A protein surface that mixes greasy and charged side chains poses a double problem: a binder must cover the hydrocarbon closely without stranding polar groups away from water. The site studied here, on a PAS fold-4 domain-containing protein from Actinokineospora, was of this kind, with a largely nonpolar helix lying beside strands that carried several arginines.

Target sequence: MTGFSGGGVLEALTCFEQATVVLALCDGPDLVVRTVNAAGRAALGDDLVGGPLPVEGHAEGVAGVLAGADEYRAEGVRVGAATVDAVFRPVRNRDGGVTGVTFEGRLRG

Starting binder, an 80-residue miniprotein: SYNLEKIFESYGYDPNDPDIKELYDRAEKVFNSPPTKETLKELFDFIAKLLREGKAQRLILGLMLLIMHRYGDIIYELIQ

Predicted structure:
């Protein structure tokens, strides 16, 4: 169980921050970044929060998720200076509307 | 507030799996009422257990985005 000190909070936070994938929470159709893990800050820059996720292309797929599709998955997505294999998933409010997306980006090695 | 049921469904996990059900119940305590340090610790201890077992990783990382967005200041306080 442990090579890592601290309780479950520190363990889970470390896994989130240092995941092998970029993780971001994005609001609305403009994909304004609200939360990003440390892997994302390292790959895409420290000042993402408050601005758009810099995805090149794929607008139709992302619009599908914003309209209610359960995911959009694509390989070789350019995000800023990085290229990732990406998954976008909807964030849903109580009324069932989609308010934004979660983004997972696995960096191409 | 978030629709946790719909969010869990988007990851395709079985809501009748006891571990997914417990994760949902603990997450709901955190998102549907003001969390306490105790409810956050209980949620994170369970998350850490699932991560060690290699279970529900993608769902957990998605939940962590939501948790850190809303409660990040409290979470960083807990690790000090």
């Amino acid at each position: 169980m442990t090579g890592f000190s601290g309780g479950g909070v520190l363990e889970a936070l470390t896994c989130f921050e240092q995941a092998t994938v970029v993780l971001a929470l994005c609001d609305g159709p403009d994909l304004v970044v609200r939360t990003v893990n440390a892997a994302g800050r390292a790959a895409l820059g420290d000042d993402l929060v408050g601005g758009p996720l810099p995805v090149e292309g794929h607008a139709e797929g992302v619009a599908g998720v914003l309209a209610g599709a359960d995911e959009y998955r694509a390989e070789g997505v350019r995000v800023g200076a990085a290229t990732v294999d990406a998954v976008f998933r909807p964030v849903r409010n109580r009324d069932g509307g989609v308010t934004g997306v979660t983004f997972e980006g696995r960096l191409r090695g | 507030s978030y629709n946790l049921e719909k969010i869990f469904e988007s990851y395709g996990y079985d809501p009748n799996d006891p571990d997914i059900k417990e994760l949902y119940d603990r997450a709901e305590k955190v998102f549907n009422s003001p969390p306490t340090k105790e409810t956050l610790k209980e949620l994170f201890d369970f998350i850490a257990k699932l991560l060690r077992e290699g279970k529900a990783q993608r769902l957990i990382l998605g939940l962590m985005l939501l948790i850190m967005h809303r409660y990040g200041d409290i979470i960083y306080e807990l690790i000090q």

All structures and changes in binding came from a prediction model, and none was measured. Each design was made by substituting residues in the best binder so far, called the working design, and was compared with it.

## Design 1

Changing tyrosine 11 to glutamate and aspartate 45 to valine made the binder rank worse. Tyr11 had rested against target Arg89. Glutamate formed salt bridges with target Arg73 and Arg89, but also approached the like-charged Glu104 there. Val45 could not replace the aspartate's hydrogen bond to the backbone of target Gly8, and binder Asn3 lost its hold on target Arg92. These costs may have outweighed the new ion pairs.

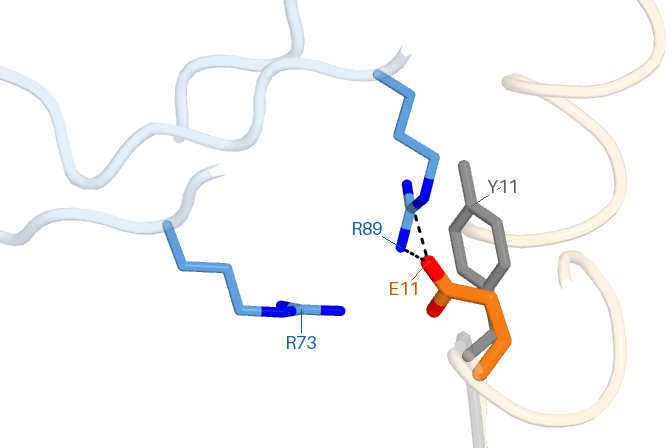
Tyrosine 11 to glutamate near target Arg73 and Arg89, with the old binder laid onto the new pose, the old side chain gray, the new one orange and target residues blue. Dashes in these pictures mark polar contacts in a single prediction; some don't hold up in repeat predictions, and the text doesn't count them.

## Design 2

Asparagine 3 to phenylalanine, with alanine 48 to histidine, was strongly disfavored by the calculation. Phe3 still touched target Arg92, but the backbone hydrogen bond between these positions disappeared. His48 gained a hydrogen bond to target Glu11, while binder Asp45 lost its bond to target Gly8, perhaps because the larger ring crowded the helices.

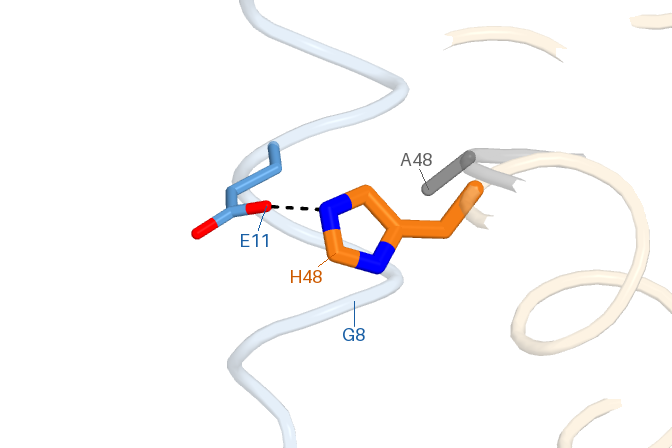
Alanine 48 to histidine beside target Gly8 and Glu11.

## Design 3

With leucine 51 changed to arginine and methionine 64 to isoleucine, computed binding fell sharply. Arg51 paired with target Glu11 but gave up the leucine's contact with target Ala12. Ile64 touched target Cys15 in place of Phe16, which binder Leu61 also released. A salt bridge seemed a poor exchange for nonpolar packing.

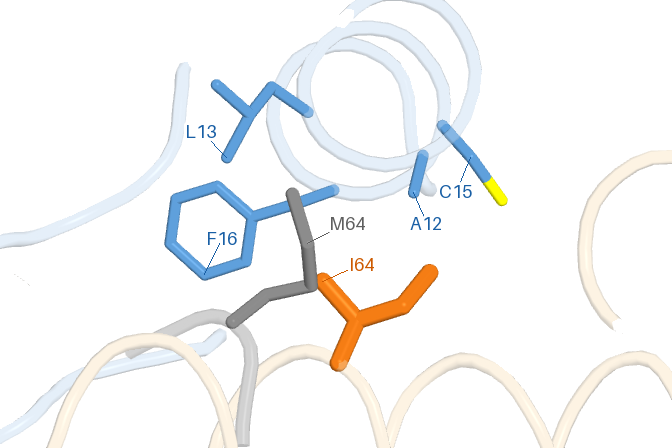
Methionine 64 to isoleucine among target Ala12, Leu13, Cys15 and Phe16.

## Design 4

Tyrosine 11 to glutamine and arginine 70 to glutamine left the ranking essentially unchanged. Gln11 only grazed target Arg89, and binder position 70 had no lasting contact before or after. The tyrosine's packing therefore appeared dispensable.

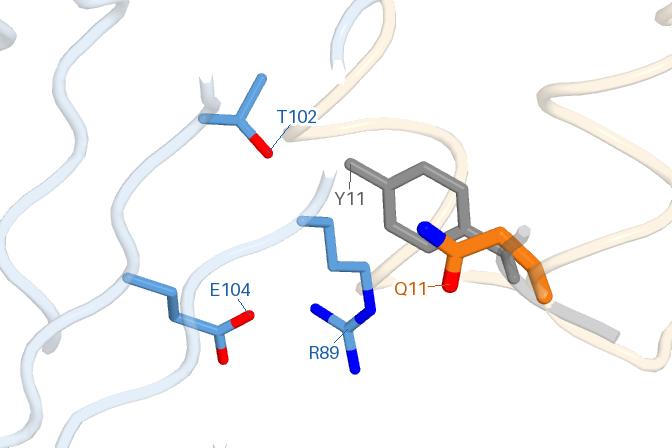
Tyrosine 11 to glutamine near target Arg89, Thr102 and Glu104.

## Design 5

Isoleucine 47 to alanine, paired with isoleucine 79 to valine, performed about as well as the working design in silico. Position 47 lost only a faint contact with target Ala12. Val79, although smaller, stayed on target Val9 and Leu10 and added Leu13.

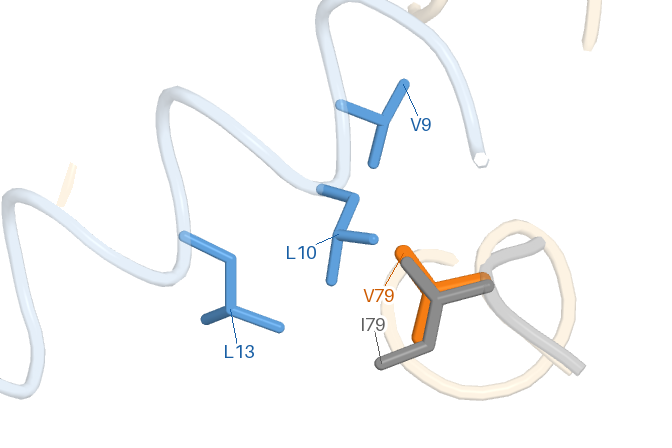
Isoleucine 79 to valine against target Val9, Leu10 and Leu13.

## Design 6

Isoleucine 47 to phenylalanine, again with isoleucine 79 to valine, ranked better and became the working design. Val79 made the same contacts as in design 5, so the difference pointed to Phe47. Yet the ring, like the isoleucine, merely brushed target Ala12. It may have acted indirectly by adjusting the binder's helices: binder Lys41 now reached target Val9, and binder Ile75 reached target Leu13.

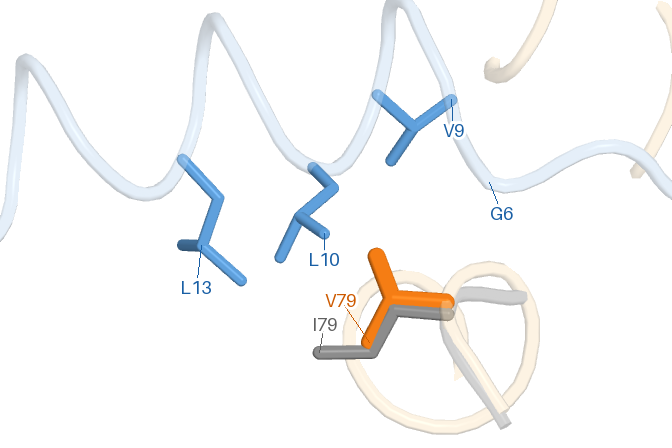
Isoleucine 79 to valine beside target Gly6, Val9, Leu10 and Leu13.

## Design 7

The binder with lysine 6 changed to alanine and leucine 65 to methionine was predicted to bind more tightly, and both substitutions were carried forward. Ala6 kept its contact with target Arg92 while removing a positive charge beside it. Flexible Met65 occupied the leucine's hollow, lined by target Phe16, Leu23, Ala24, Leu25, Thr35 and Thr102, and added a backbone hydrogen bond to Thr35. Binder Tyr11 also gained a hydrogen bond to target Thr102. Either substitution could have been responsible.

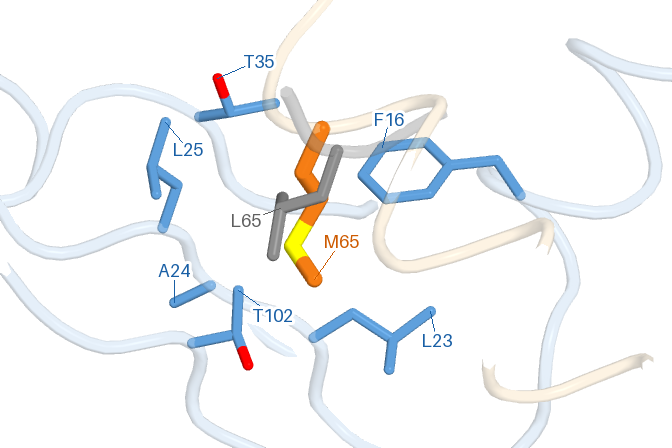
Leucine 65 to methionine among target Phe16, Leu23, Ala24, Leu25, Thr35 and Thr102.

## Design 8

Tyrosine 2 to phenylalanine and leucine 66 to methionine together underperformed badly in silico. Phe2 remained on target Val91, whereas Met66 lost that residue and kept only target Leu25. Binder Asn3 and Ala6 slipped from target Asn93 and Arg92, respectively. Two conservative substitutions had apparently loosened this edge of the interface.

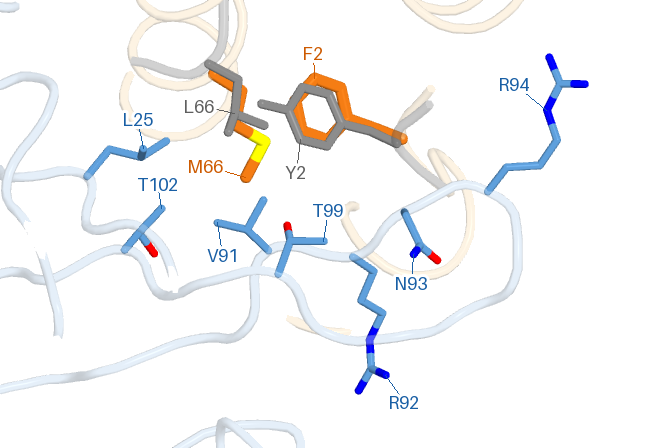
Tyrosine 2 to phenylalanine and leucine 66 to methionine near target Leu25, Val91 and Arg92.

## Design 9

Alanine 6 to isoleucine, combined with asparagine 32 to aspartate, ranked far worse. Ile6 made only glancing contact with target Asp70 and Arg92, and binder Asn3 lost its backbone bond to the latter, suggesting that a branched side chain fitted poorly here. Asp32 dropped the asparagine's hydrogen bond to target Arg94 and, despite its opposite charge, formed no salt bridge.

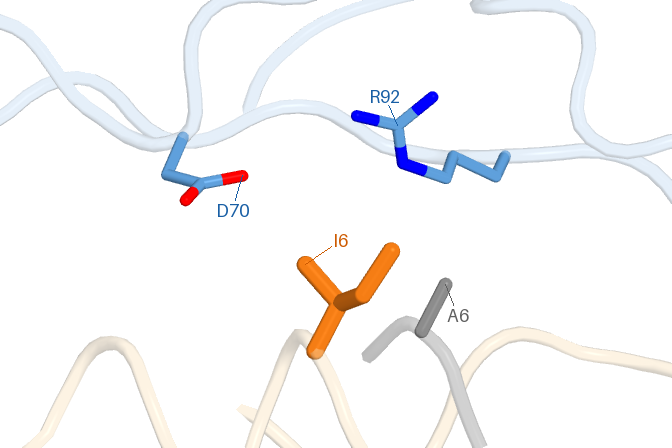
Alanine 6 to isoleucine near target Asp70 and Arg92.

## Design 10

Computed binding dropped steeply on changing tyrosine 2 to tryptophan and phenylalanine 44 to tryptophan. Trp2 skimmed the target from Val91 to Arg94, losing the tyrosine's firm seat on Val91. Trp44 kept target Val9 but traded Leu13 for Ala12. One or both indole rings may have been too large to settle.

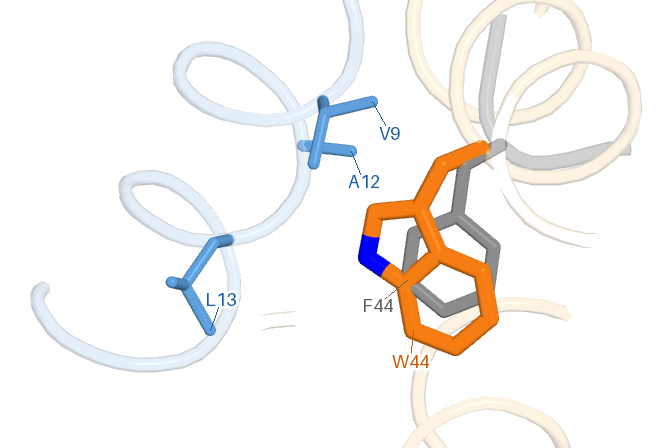
Phenylalanine 44 to tryptophan against target Val9, Ala12 and Leu13.

## Design 11

The calculation strongly disfavored asparagine 3 to aspartate, methionine 65 to tyrosine and methionine 68 to tryptophan in combination. The model could not place this binder reliably, so no new contacts could be assigned. Both methionines had lain against target Phe16 and Thr35, and two rigid aromatics plausibly overfilled that space.

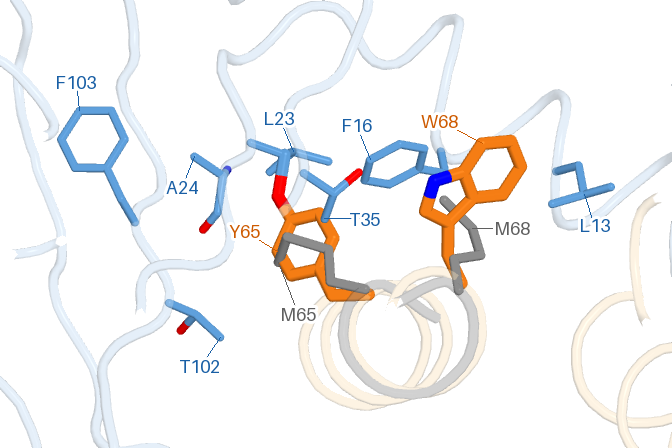
Methionine 65 to tyrosine and methionine 68 to tryptophan, shown with target Leu13, Phe16, Leu23 and Thr35.

## Design 12

Tyrosine 11 to glutamine, leucine 61 to phenylalanine and methionine 65 to leucine had no clear net effect on predicted binding. Phe61 extended the leucine's coverage of target Phe16 and Leu23 to Cys15 and Ala19, while Gln11 lost the hydrogen bond to target Thr102. Leu65 retained all the methionine's contacts, so the backbone bond to target Thr35 did not require methionine. Gains and losses may have cancelled.

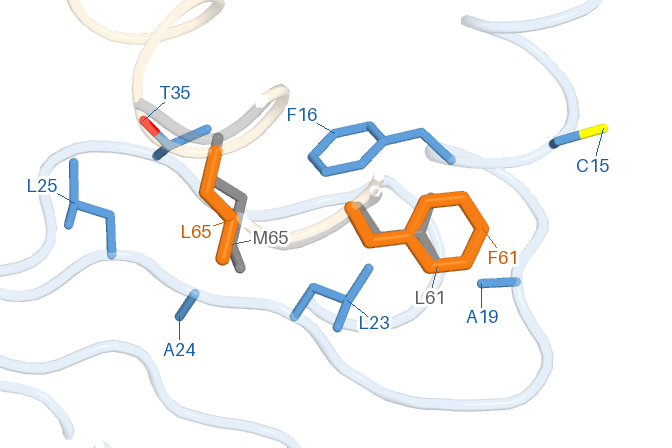
Methionine 65 to leucine and leucine 61 to phenylalanine near target Cys15, Phe16, Ala19, Leu23 and Thr35.

## Design 13

Methionine 65 to leucine, this time with isoleucine 67 to leucine, was predicted to bind more weakly. Leu65 again kept the same partners, and position 67 stayed clear of the target. Binder Tyr11 lost target Thr102 and binder Met68 lost target Thr35, but the contacts did not reveal which substitution was at fault.

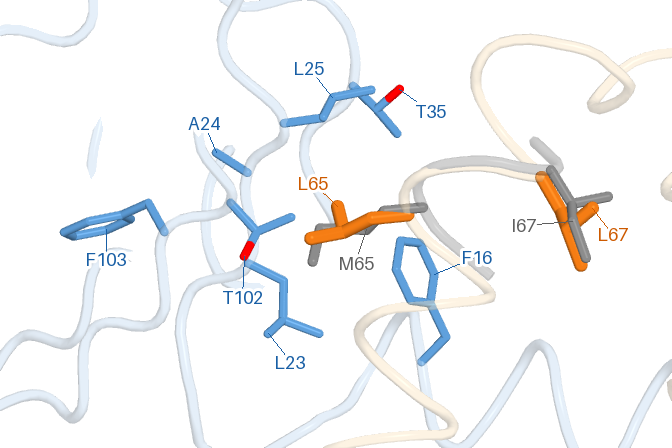
Methionine 65 to leucine and isoleucine 67 to leucine, with target Phe16, Leu23, Leu25, Thr35 and Thr102.

## Design 14

Changing asparagine 32 to serine and arginine 52 to serine lowered computed binding. Ser32 lost the hydrogen bond to target Arg94, and Ser52 gave up both packing and a salt bridge with target Glu11. Serine was probably too short to span either gap.

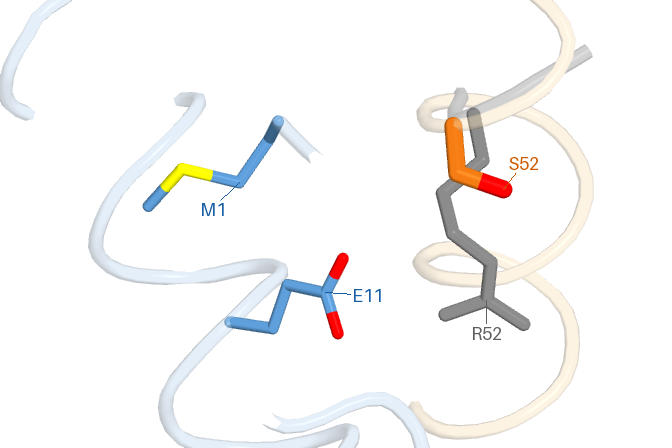
Arginine 52 to serine near target Met1 and Glu11.

## Design 15

Phenylalanine 47 to isoleucine, with valine 79 to asparagine, underperformed by a wide margin in silico. Ile47 had only the same slight contact with target Ala12, but undid the substitution implicated in design 6. Asn79 hovered near target Val9 and Leu10, where valine had packed. An amide gains little from such hydrocarbon, so both changes may have hurt.

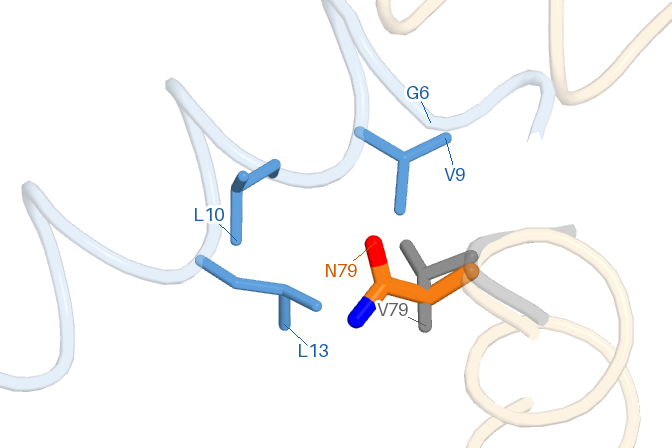
Valine 79 to asparagine beside target Gly6, Val9, Leu10 and Leu13.

## Design 16

Methionine 64 to isoleucine and leucine 78 to isoleucine ranked level with the working design. Ile64 kept target Ala12 and Phe16 while releasing Leu13, and Ile78 stayed on target Val9. This tolerance of Ile64 suggested that Arg51 had been the main liability in design 3.

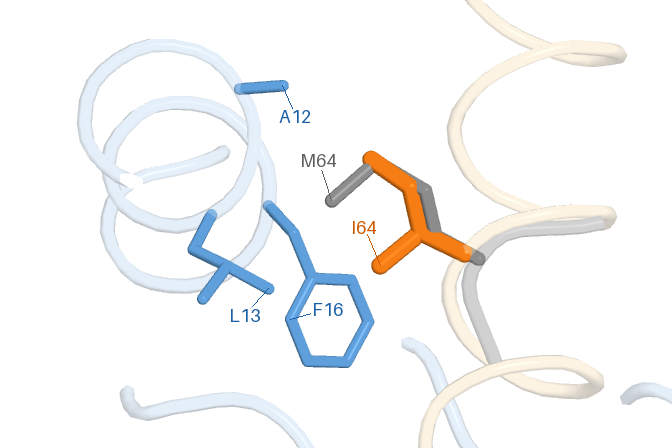
Methionine 64 to isoleucine against target Ala12, Leu13 and Phe16.

## Design 17

Asparagine 32 to tyrosine, leucine 61 to phenylalanine and methionine 68 to isoleucine were jointly favored by the calculation, and all entered the working design. Tyr32 replaced a hydrogen bond to target Arg94 with packing, which suits an aromatic ring beside arginine. Phe61 again added target Cys15 and Ala19, and Ile68 preserved the methionine's contacts with target Leu13, Phe16 and Thr35. Broader coverage was a plausible cause, though Phe61 had brought no net gain in design 12 and no substitution was tested alone.

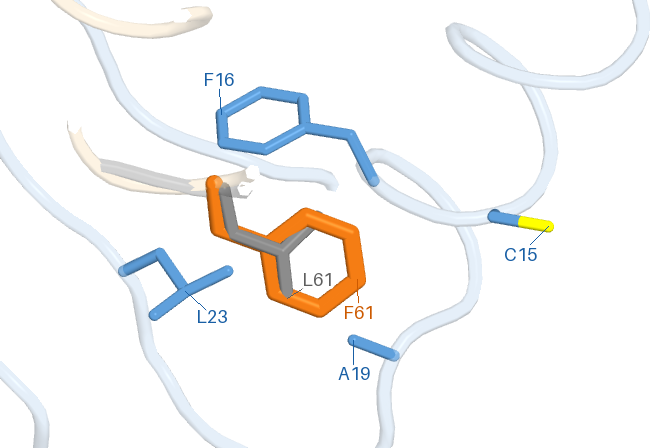
Leucine 61 to phenylalanine among target Cys15, Phe16, Ala19 and Leu23.

## Design 18

Computed binding held steady with serine 1 changed to glutamine, asparagine 3 to aspartate and aspartate 45 to asparagine. Gln1 kept the backbone bond to target Arg94 and added packing and another hydrogen bond. Asp3 preserved the backbone bond to target Arg92, and Asn45 bonded to the target backbone at Ser5 and Val9 as well as Gly8. The extra bonds may simply have replaced bonds to water.

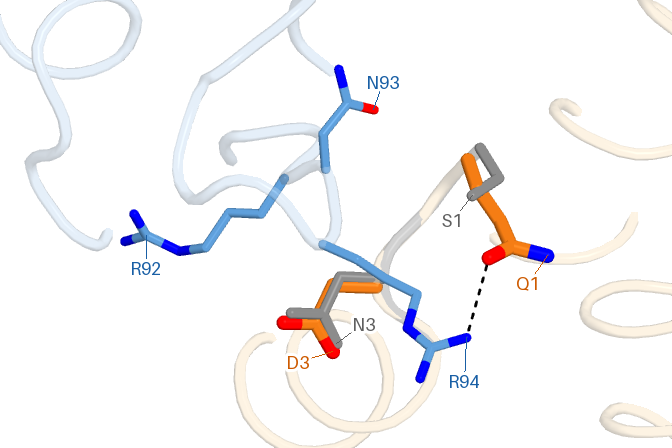
Asparagine 3 to aspartate and serine 1 to glutamine along target Arg92, Asn93 and Arg94.

## Design 19

Alanine 48 to serine, with methionine 64 to isoleucine, ranked neither better nor worse. Ser48 stayed against target Gly8 and Glu11 and hydrogen-bonded to the glutamate, without the losses seen around histidine in design 2. Ile64 again released target Leu13 at no evident cost.

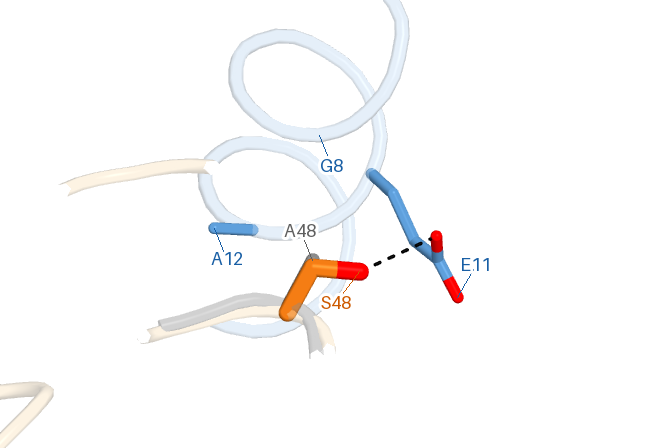
Alanine 48 to serine beside target Gly8, Glu11 and Ala12.

## What the predictions favored

Design 17 was the best overall. It ranked far better than the starting binder and had a confidently predicted interface, with Ala6, Tyr32, Phe47, Phe61, Met65, Ile68 and Val79 as its new residues.

Final sequence: SYNLEAIFESYGYDPNDPDIKELYDRAEKVFYSPPTKETLKELFDFFAKLLREGKAQRLIFGLMMLIIHRYGDIIYELVQ

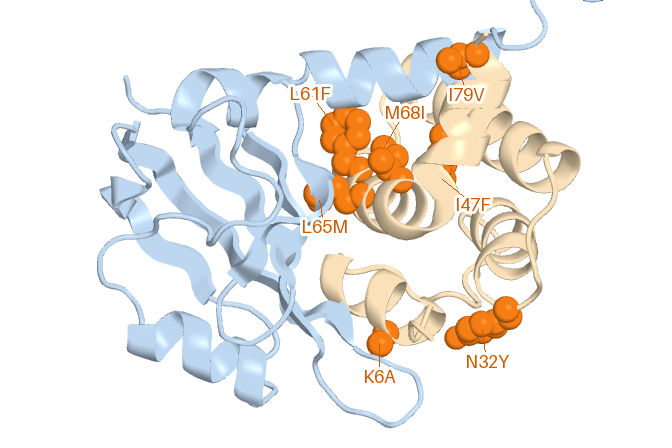
The final complex, with the target pale blue, the binder pale orange and the side chains that differ from the start as orange spheres.

The predictions favored a continuous nonpolar face. Binder Phe44, Leu51, Leu78 and Val79 covered the target helix from Val9 to Cys15, with Phe47 probably supporting them. Binder Phe61, Met64, Met65 and Ile68 surrounded target Phe16, and position 65 reached into the hollow on the neighboring strands. Medium-sized aliphatic residues suited positions 64, 65 and 68, while 61 had room for a ring.

At the rim, the favored designs kept backbone hydrogen bonds from the binder's N-terminus to target Arg92 and Arg94, and Tyr2 and Leu66 on target Val91. The best also had small residues at 6 and 48, tyrosine at 32, a hydrogen-bonding side chain at 45 and Arg52 paired with target Glu11.

Since the substitutions came in groups, the warnings were inferences. The calculations argued against charged or polar residues at 51 and 79, tryptophan at 2 and 44, large aromatics at 65 and 68, and new salt bridges bought at the expense of existing packing.